Interviewer: The target is a (2Fe-2S) ferredoxin domain-containing protein from Actinomycetes: MRDYVTVCRGCCCGTVKKHPDFDHEHQLARLRELAAGSGGRLSVRTADCLDACESSNVLVVKPRGQQPVWLGFALDDGVVDDVASWLEEGGPLPERLALNRVSPPKPVKKSKRK

The starting nanobody is: EVQLVESGGGLVQPGGSLRLSCAASGFTSNILLLSWVRQAPGKGLEWVATINVDGDFIDYVDSVKGRFTISRDNAKKSLYLQMNSLRAEDTAVYYCAALESTLGPGGTRSTYRGQGTLVTVSS

The two are predicted to dock like this:
């Protein structure tokens, strides 16, 4: 079974609009390099919009056998290293990454107040 | 050296209020995120709330939405958690946590957590 990382790379998330000084292409390239060296254990993909611009950049990490975790403000090289270590070791979300945890965006459906 | 010092915990009746404070010092780079996390007796750590450096991103765990308010005062280098309508299940040690980050390629990240302050909600 595979681990998955989805990188926001569209609309305003994962682009220079929100963080013009952050190298989004470098981040994605590093993640793809990890996937290429993983022997098929890690799959990295992009999404045009994760509807999470206010917490850009966003990585959605799904370890095998676990629920996806949304990591926002992924704006340093260290977050890629910590995700790689987490997926290699397994287990629950490490404390180092928990600070980047954000709520998934709410579905664009209907108000709960109805 | 980096320090996070929590205060404001105590014993309060259900429905009561407390205001927690966290004094931050010793940071040499940008504090990207500040959070409150808590640990109830015999449980693991639970994320409670996060605020970013600019104060324009705020997020809460669903169980505290509408009752808790996170805020920060950059001049005082302080983080706050206003807790209203407290319930027995809010009983926990509350920790202030910080992500210090040097943004950009080659940037580093460091995470810190304070010693905690105990909040007990009991009749």
């Amino acid at each position: 079974m595979r681990d998955y990382v989805t990188v926001c790379r569209g609309c305003c998330c994962g682009t220079v609009k929100k963080h013009p000084d952050f190298d989004h292409e470098h981040q994605l390239a590093r993640l793809r390099e990890l996937a290429a060296g993983s022997g098929g254990r890690l799959s990295v993909r992009t999404a045009d919009c994760l509807d999470a611009c206010e917490s850009s950049n966003v990585l959605v990490v799904k370890p095998r056998g676990q629920q996806p975790v949304w990591l926002g403000f992924a704006l340093d090289d260290g977050v890629v290293d910590d995700v790689a270590s987490w997926l290699e070791e397994g287990g629950p979300l490490p404390e180092r990454l928990a600070l980047n945890r954000v709520s998934p965006p709410k579905p664009v459906k209907k108000s709960k107040r109805k | 050296e980096v320090q996070l010092v929590e205060s404001g915990g105590g014993l309060v009746q259900p429905g009561g209020s407390l205001r927690l404070s966290c004094a931050a010092s010793g940071f040499t780079s940008n504090i990207l995120l500040l959070s409150w996390v808590r640990q109830a007796p015999g449980k693991g750590l639970e994320w409670v709330a996060t605020i970013n450096v600019d104060g324009d991103f705020i997020d809460y765990v669903d169980s505290v939405k509408g009752r808790f308010t996170i805020s920060r005062d950059n001049a005082k280098k302080s983080l706050y958690l206003q807790m209203n309508s407290l319930r027995a299940e809010d009983t926990a040690v509350y920790y202030c946590a910080a992500l210090e980050s040097t943004l950009g390629p080659g940037g580093t990240r460091s995470t810190y957590r304070g010693q905690g302050t105990l909040v007990t909600v009991s009749s």

All structures and shifts in binding discussed here are computational predictions, not measurements.

Numbering sequentially along each chain, what comes of p.Leu32Ile in CDR1 with p.Leu103Trp in CDR3?

Designer: Predicted binding is essentially unchanged, so the starting nanobody remains the working design. Trp103 keeps leucine's contact with target Leu75 and also reaches His19, while Ile32 only grazes target Phe73, against which leucine packs. A gain and a loss may be cancelling.

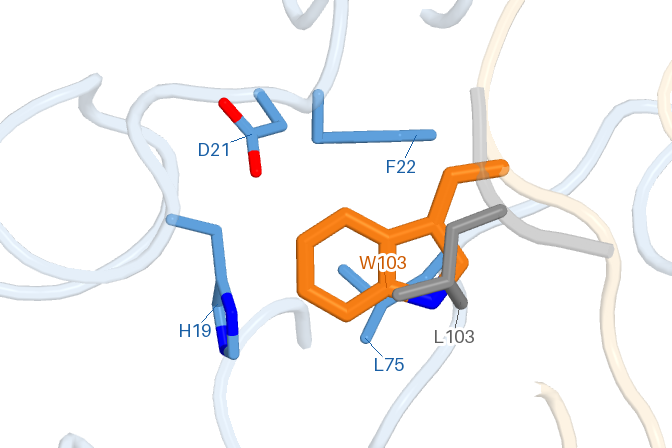
The change p.Leu103Trp near target His19, Asp21, Phe22 and Leu75, with the old side chain gray, the new one orange and target residues blue. Here and below, any dashes link polar atoms that lie close in one sampled model; some don't hold up in repeat predictions, and the text doesn't count them.

Interviewer: What about p.Phe57Arg in CDR2?

Designer: It ranks worse. Phe57 lies against target Glu54, Ser55, Phe73 and Val102, whereas arginine cannot be placed reliably. This partly hydrophobic patch probably suits a ring better than a flexible, charged chain.

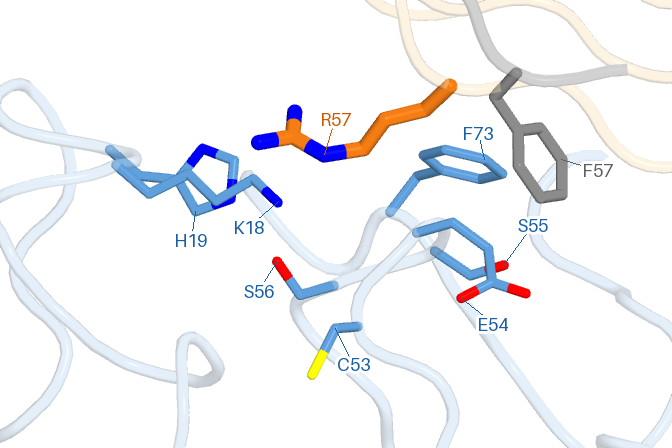
The change p.Phe57Arg near target Glu54, Ser55 and Phe73.

Interviewer: And p.Pro105Ser in CDR3?

Designer: That candidate ranks about the same and is not kept. Proline rests on target Asp23, while serine just brushes target His26 and Asp77. The proline contact seems to matter little in this setting.

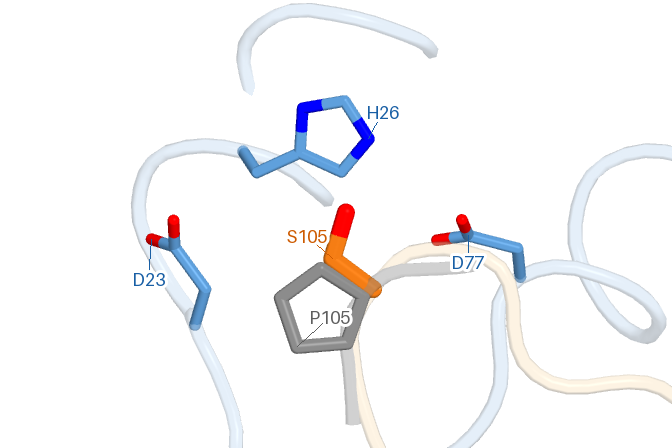
The change p.Pro105Ser beside target Asp23, His26 and Asp77.

Interviewer: How does p.Ser35Trp in CDR1 fare with p.Thr111Trp in CDR3?

Designer: Predicted affinity decreases sharply. Ser35 sits at the edge of target Leu99, and Thr111 packs against target Arg96 and Leu99. Neither tryptophan takes a well-defined position. Crowding is plausible, though either change could be responsible.

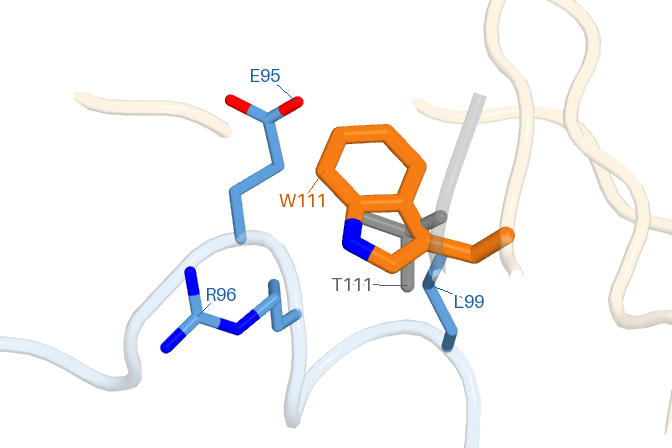
The change p.Thr111Trp near target Glu95, Arg96 and Leu99.

Interviewer: What do p.Asn52Ala and p.Gly55Asp do together in CDR2?

Designer: The candidate outperforms the working design in silico, and both changes carry forward. Ala52 touches target Phe73 as asparagine does. Gly55 has no steady partner, but aspartate forms a salt bridge with target Lys18. Binder Leu32, Pro105 and Arg109 also gain contacts with target Leu75, His26 and Val79, respectively. The charge pairing may help, but its share cannot be separated from alanine's.

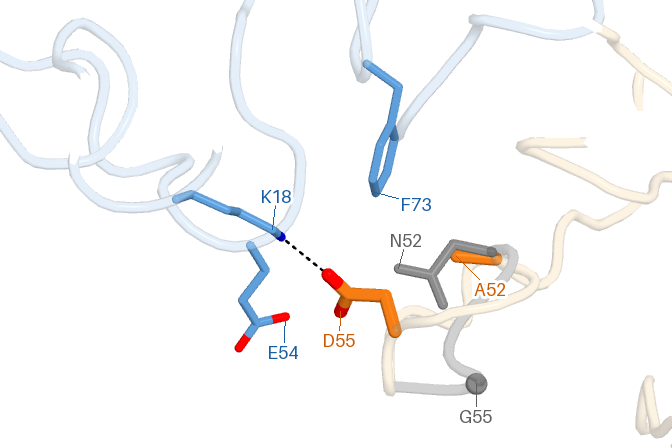
The changes p.Asn52Ala and p.Gly55Asp with target Lys18, Glu54 and Phe73.

Interviewer: What about p.Leu33Pro in CDR1 with p.Leu103Gly in CDR3?

Designer: The pair ranks far worse. Pro33 still meets target Phe73, but target Leu75 loses its packing with binder positions 103 and 32. Glycine removes a hydrophobic side chain and proline may distort CDR1, so either could hurt.

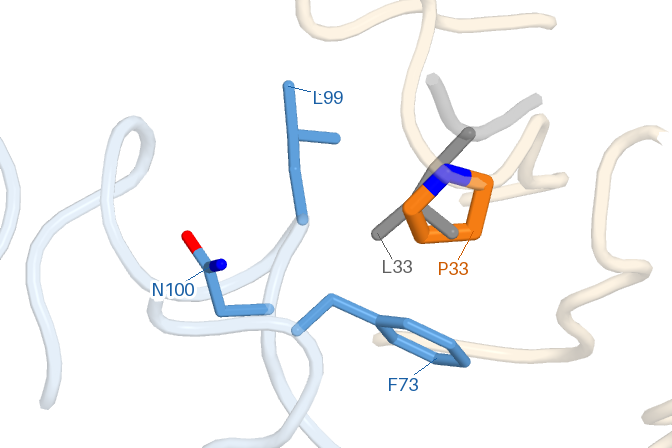
The change p.Leu33Pro near target Phe73, Leu99 and Asn100.

Interviewer: And p.Leu103Val?

Designer: Predicted binding is improved, and valine joins the working design. Where leucine contacts target Leu75, valine also meets Asp21 and Phe22. Its compact, branched shape may let the loop settle more snugly.

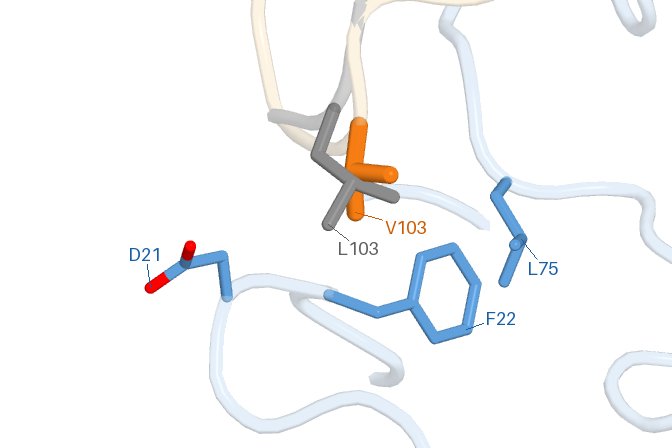
The change p.Leu103Val beside target Asp21, Phe22 and Leu75.

Interviewer: How do p.Ser101Asn and p.Pro105Tyr fare in CDR3?

Designer: Together they underperform by a wide margin in silico. Asn101 keeps the hydrogen bond to target Asp76, and Tyr105 keeps the packing against target Asp23 and His26. However, binder Gly106 and Gly107 lose their backbone hydrogen bonds to the target's Asp77–Gly78 stretch. One or both changes probably reshape the loop.

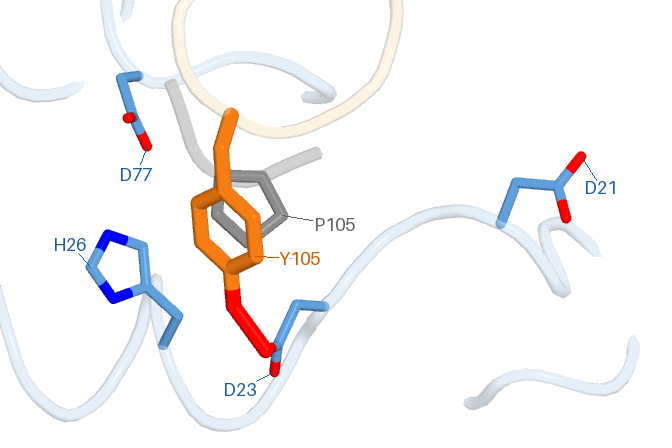
The change p.Pro105Tyr near target Asp21, Asp23, His26 and Asp77.

Interviewer: What happens with p.Gly107Asn in the same loop?

Designer: Predicted affinity decreases. Glycine bonds backbone to backbone with target Asp77 and Gly78, which asparagine only skims, and binder Pro105 slips off target Asp23. This close approach to the start of a target helix may need glycine's small size and flexibility.

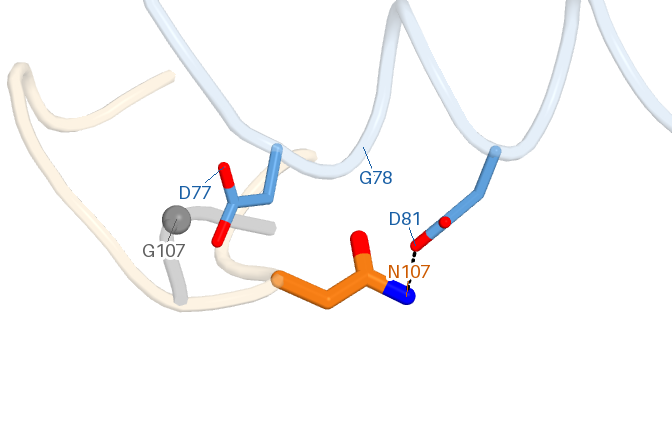
The change p.Gly107Asn near target Asp77, Gly78 and Asp81, with the old binder overlaid on the new pose.

Interviewer: And p.Phe57Thr with p.Asp59Gln in CDR2?

Designer: Predicted binding is greatly reduced. Thr57 retains target Glu54 and Phe73 but gives up Ser55 and Val102. Gln59 picks those up and touches target Phe73, yet sacrifices aspartate's hydrogen bonds to target Ser103. Among other shifts, framework Leu45 and Trp47 lose target Glu95 and Arg101, respectively. The new contacts apparently fail to compensate, though neither change can be blamed alone.

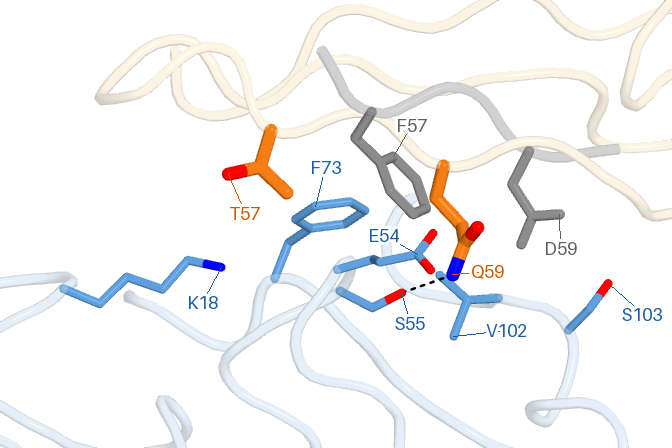
The changes p.Phe57Thr and p.Asp59Gln with target Glu54, Ser55, Phe73, Val102 and Ser103.

Interviewer: What does p.Leu32Asp do in CDR1?

Designer: It ranks far worse. Leucine lies against target Phe73 and Leu75, while aspartate finds no lasting contact, probably because burying a charge there is costly. Binder Asp55 also loses its salt bridge, Ser101 its hydrogen bond, and Val103 its contact with target Leu75.

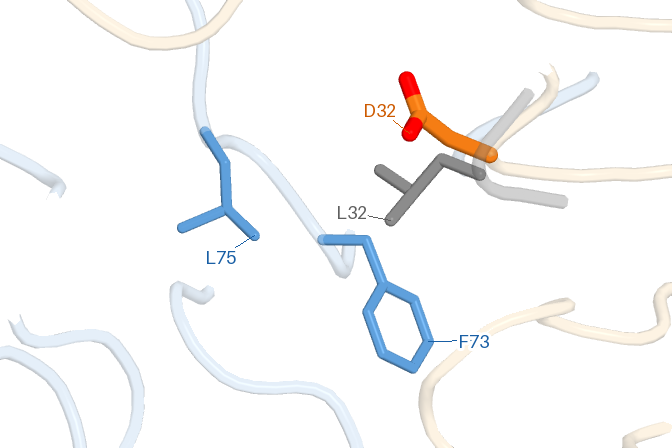
The change p.Leu32Asp beside target Phe73 and Leu75.

Interviewer: How about p.Ala98Val with p.Gly104His in CDR3?

Designer: That candidate underperforms in silico. Position 98 hardly reaches target Leu99 either way. His104 loses glycine's backbone hydrogen bond with target Leu75, and binder Gly107 loses its backbone bonds too. The contacts point toward histidine disturbing the loop, without proving it.

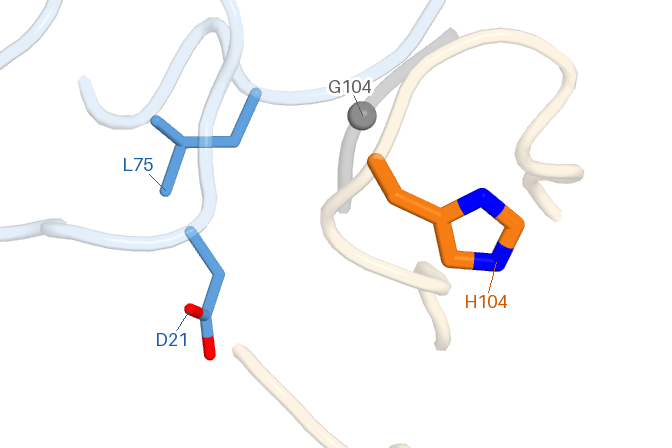
The change p.Gly104His near target Asp21 and Leu75.

Interviewer: And p.Arg109Lys, also in CDR3?

Designer: Predicted affinity increases, so lysine enters the working design. It keeps arginine's packing against target Asp76, Gly78 and Val79, the salt bridge with Asp82, and hydrogen bonds to Asn100 and the Arg96 backbone. Its own backbone gains a bond to target Arg96, whose like charge remains close. The salt bridge with target Asp76 disappears, as does binder Ala52's contact with target Phe73. Lysine may fit more easily, but this trade does not clearly explain the gain.

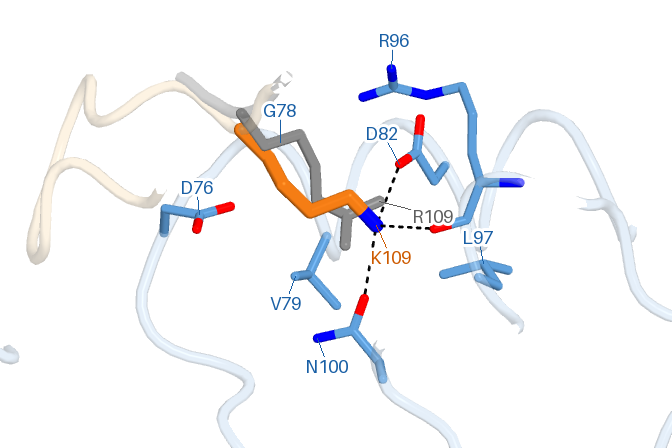
The change p.Arg109Lys among target Asp76, Gly78, Val79, Asp82, Arg96 and Asn100.

Interviewer: What does p.Pro105Ser do in this working design?

Designer: Here it ranks worse. Proline now contacts both target Asp23 and His26. Serine keeps only His26, and binder Lys109 loses target Val79. A change that is neutral in the starting nanobody now has a cost, perhaps because the loop sits differently.

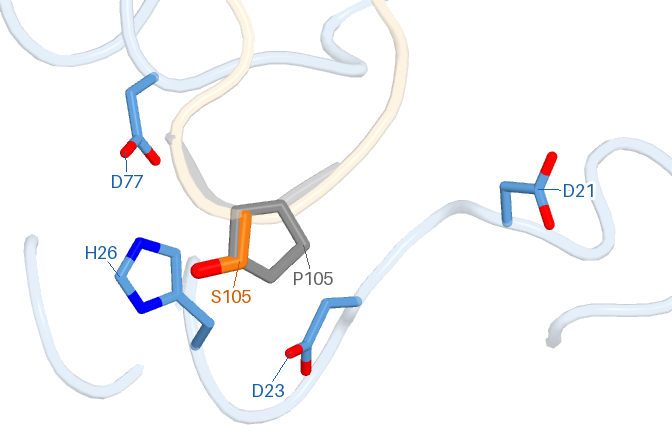
The change p.Pro105Ser near target Asp21, Asp23, His26 and Asp77.

Interviewer: And p.Ala98Val alone?

Designer: Predicted binding is about unchanged, and alanine stays. Both residues merely graze target Leu99, although binder Leu32 gains contact with target Leu75. This further implicates p.Gly104His in the earlier pair.

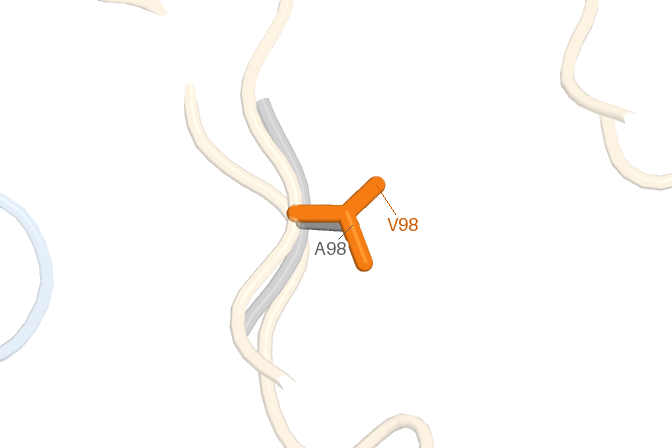
The change p.Ala98Val, with no target residue near enough to draw.

Interviewer: How does p.Gly107Ser fare?

Designer: Predicted binding is reduced. Serine touches target Asp76 and bonds to the Asp77 backbone, but the backbone-to-backbone bonds of binder positions 107 and 104 vanish. As with asparagine, adding a side chain seems to displace the loop.

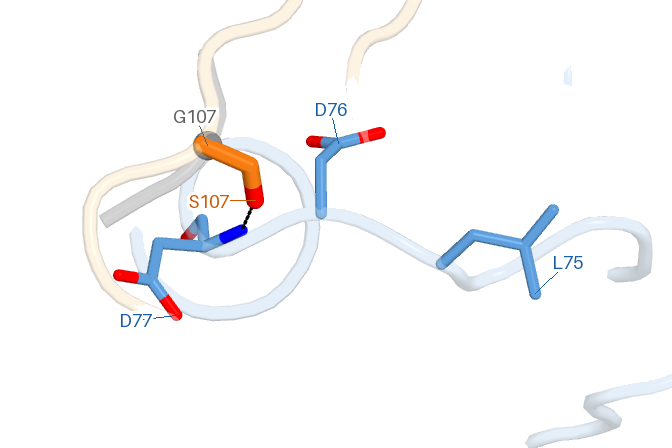
The change p.Gly107Ser beside target Leu75, Asp76 and Asp77.

Interviewer: What about p.Leu33Pro alone?

Designer: It ranks far worse. Leucine packs against target Phe73, while proline has no dependable placement. Proline restricts the backbone and lacks an amide hydrogen, which may disrupt CDR1. This change could account for the earlier result with p.Leu103Gly, leaving that glycine's effect unknown.

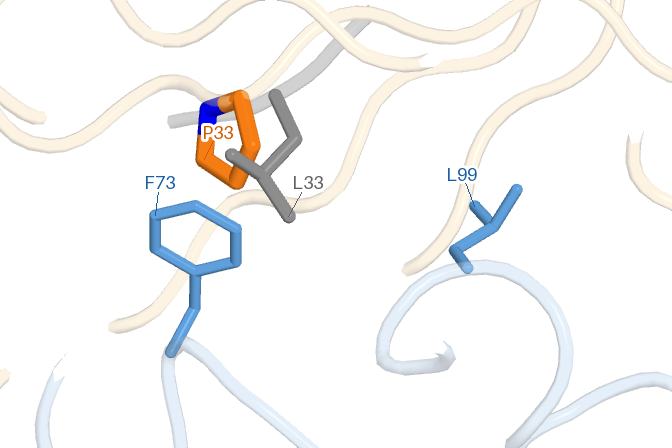
The change p.Leu33Pro near target Phe73 and Leu99.

Interviewer: And p.Leu99Gly in CDR3?

Designer: Predicted affinity decreases steeply. The binder's Leu99 rests against the target's own Leu99, and with glycine the pose becomes uncertain. Lost hydrophobic packing and a looser loop are both plausible causes.

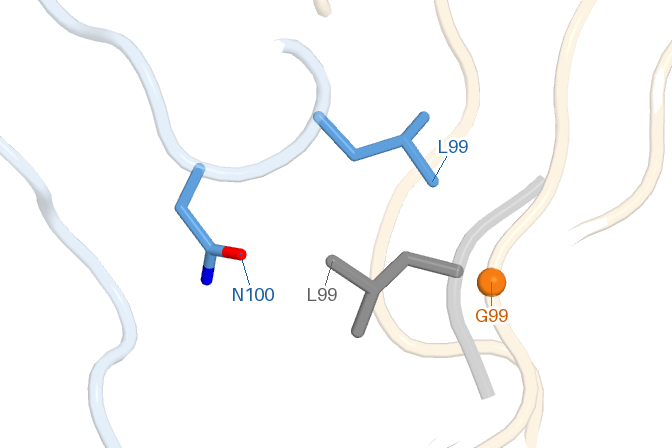
The binder change p.Leu99Gly near target Leu99 and Asn100.

Interviewer: Which design ranks best overall?

Designer: The one carrying p.Asn52Ala, p.Gly55Asp, p.Leu103Val and p.Arg109Lys. It ranks far better than the start, with a confidently predicted interface.

Its sequence is: EVQLVESGGGLVQPGGSLRLSCAASGFTSNILLLSWVRQAPGKGLEWVATIAVDDDFIDYVDSVKGRFTISRDNAKKSLYLQMNSLRAEDTAVYYCAALESTVGPGGTKSTYRGQGTLVTVSS

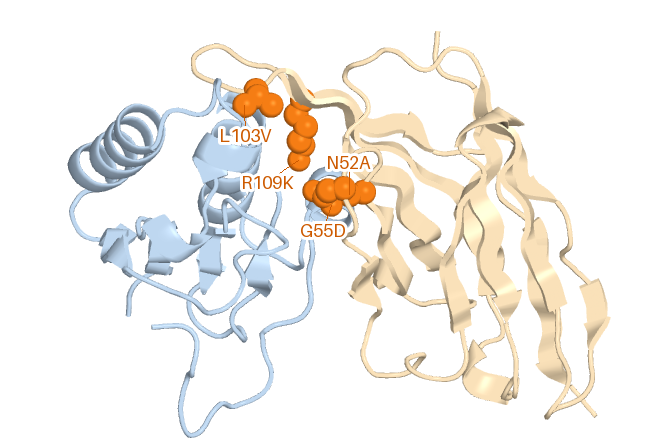
The whole final complex, with the target pale blue, the binder pale orange and side chains that differ from the start as orange spheres.

Interviewer: What does this target want from a binder?

Designer: The predictions favor hydrophobic cover for target Phe73 from binder Leu32, Leu33 and Phe57, and for target Leu99 from binder Ala97, Leu99 and Thr111. In CDR3 they favor compact valine at 103, proline at 105, and glycines at 104, 106 and 107, whose backbones bond to target Leu75, Asp77 and Gly78.

Around that core, lysine is preferred to arginine at binder 109, facing target Asp82. Binder Asp59, Ser101 and Arg113 supply polar partners for target Ser103, Asp76 and Glu95, respectively. Binder Ala52 and Asp55 are favored as a pair, although neither shows a steady contact in the final interface.

The predictions argue against charge at binder 32 or 57, proline at 33, glycine at 99, tryptophans at 35 and 111 together, and side chains that pull the CDR3 backbone away from the target.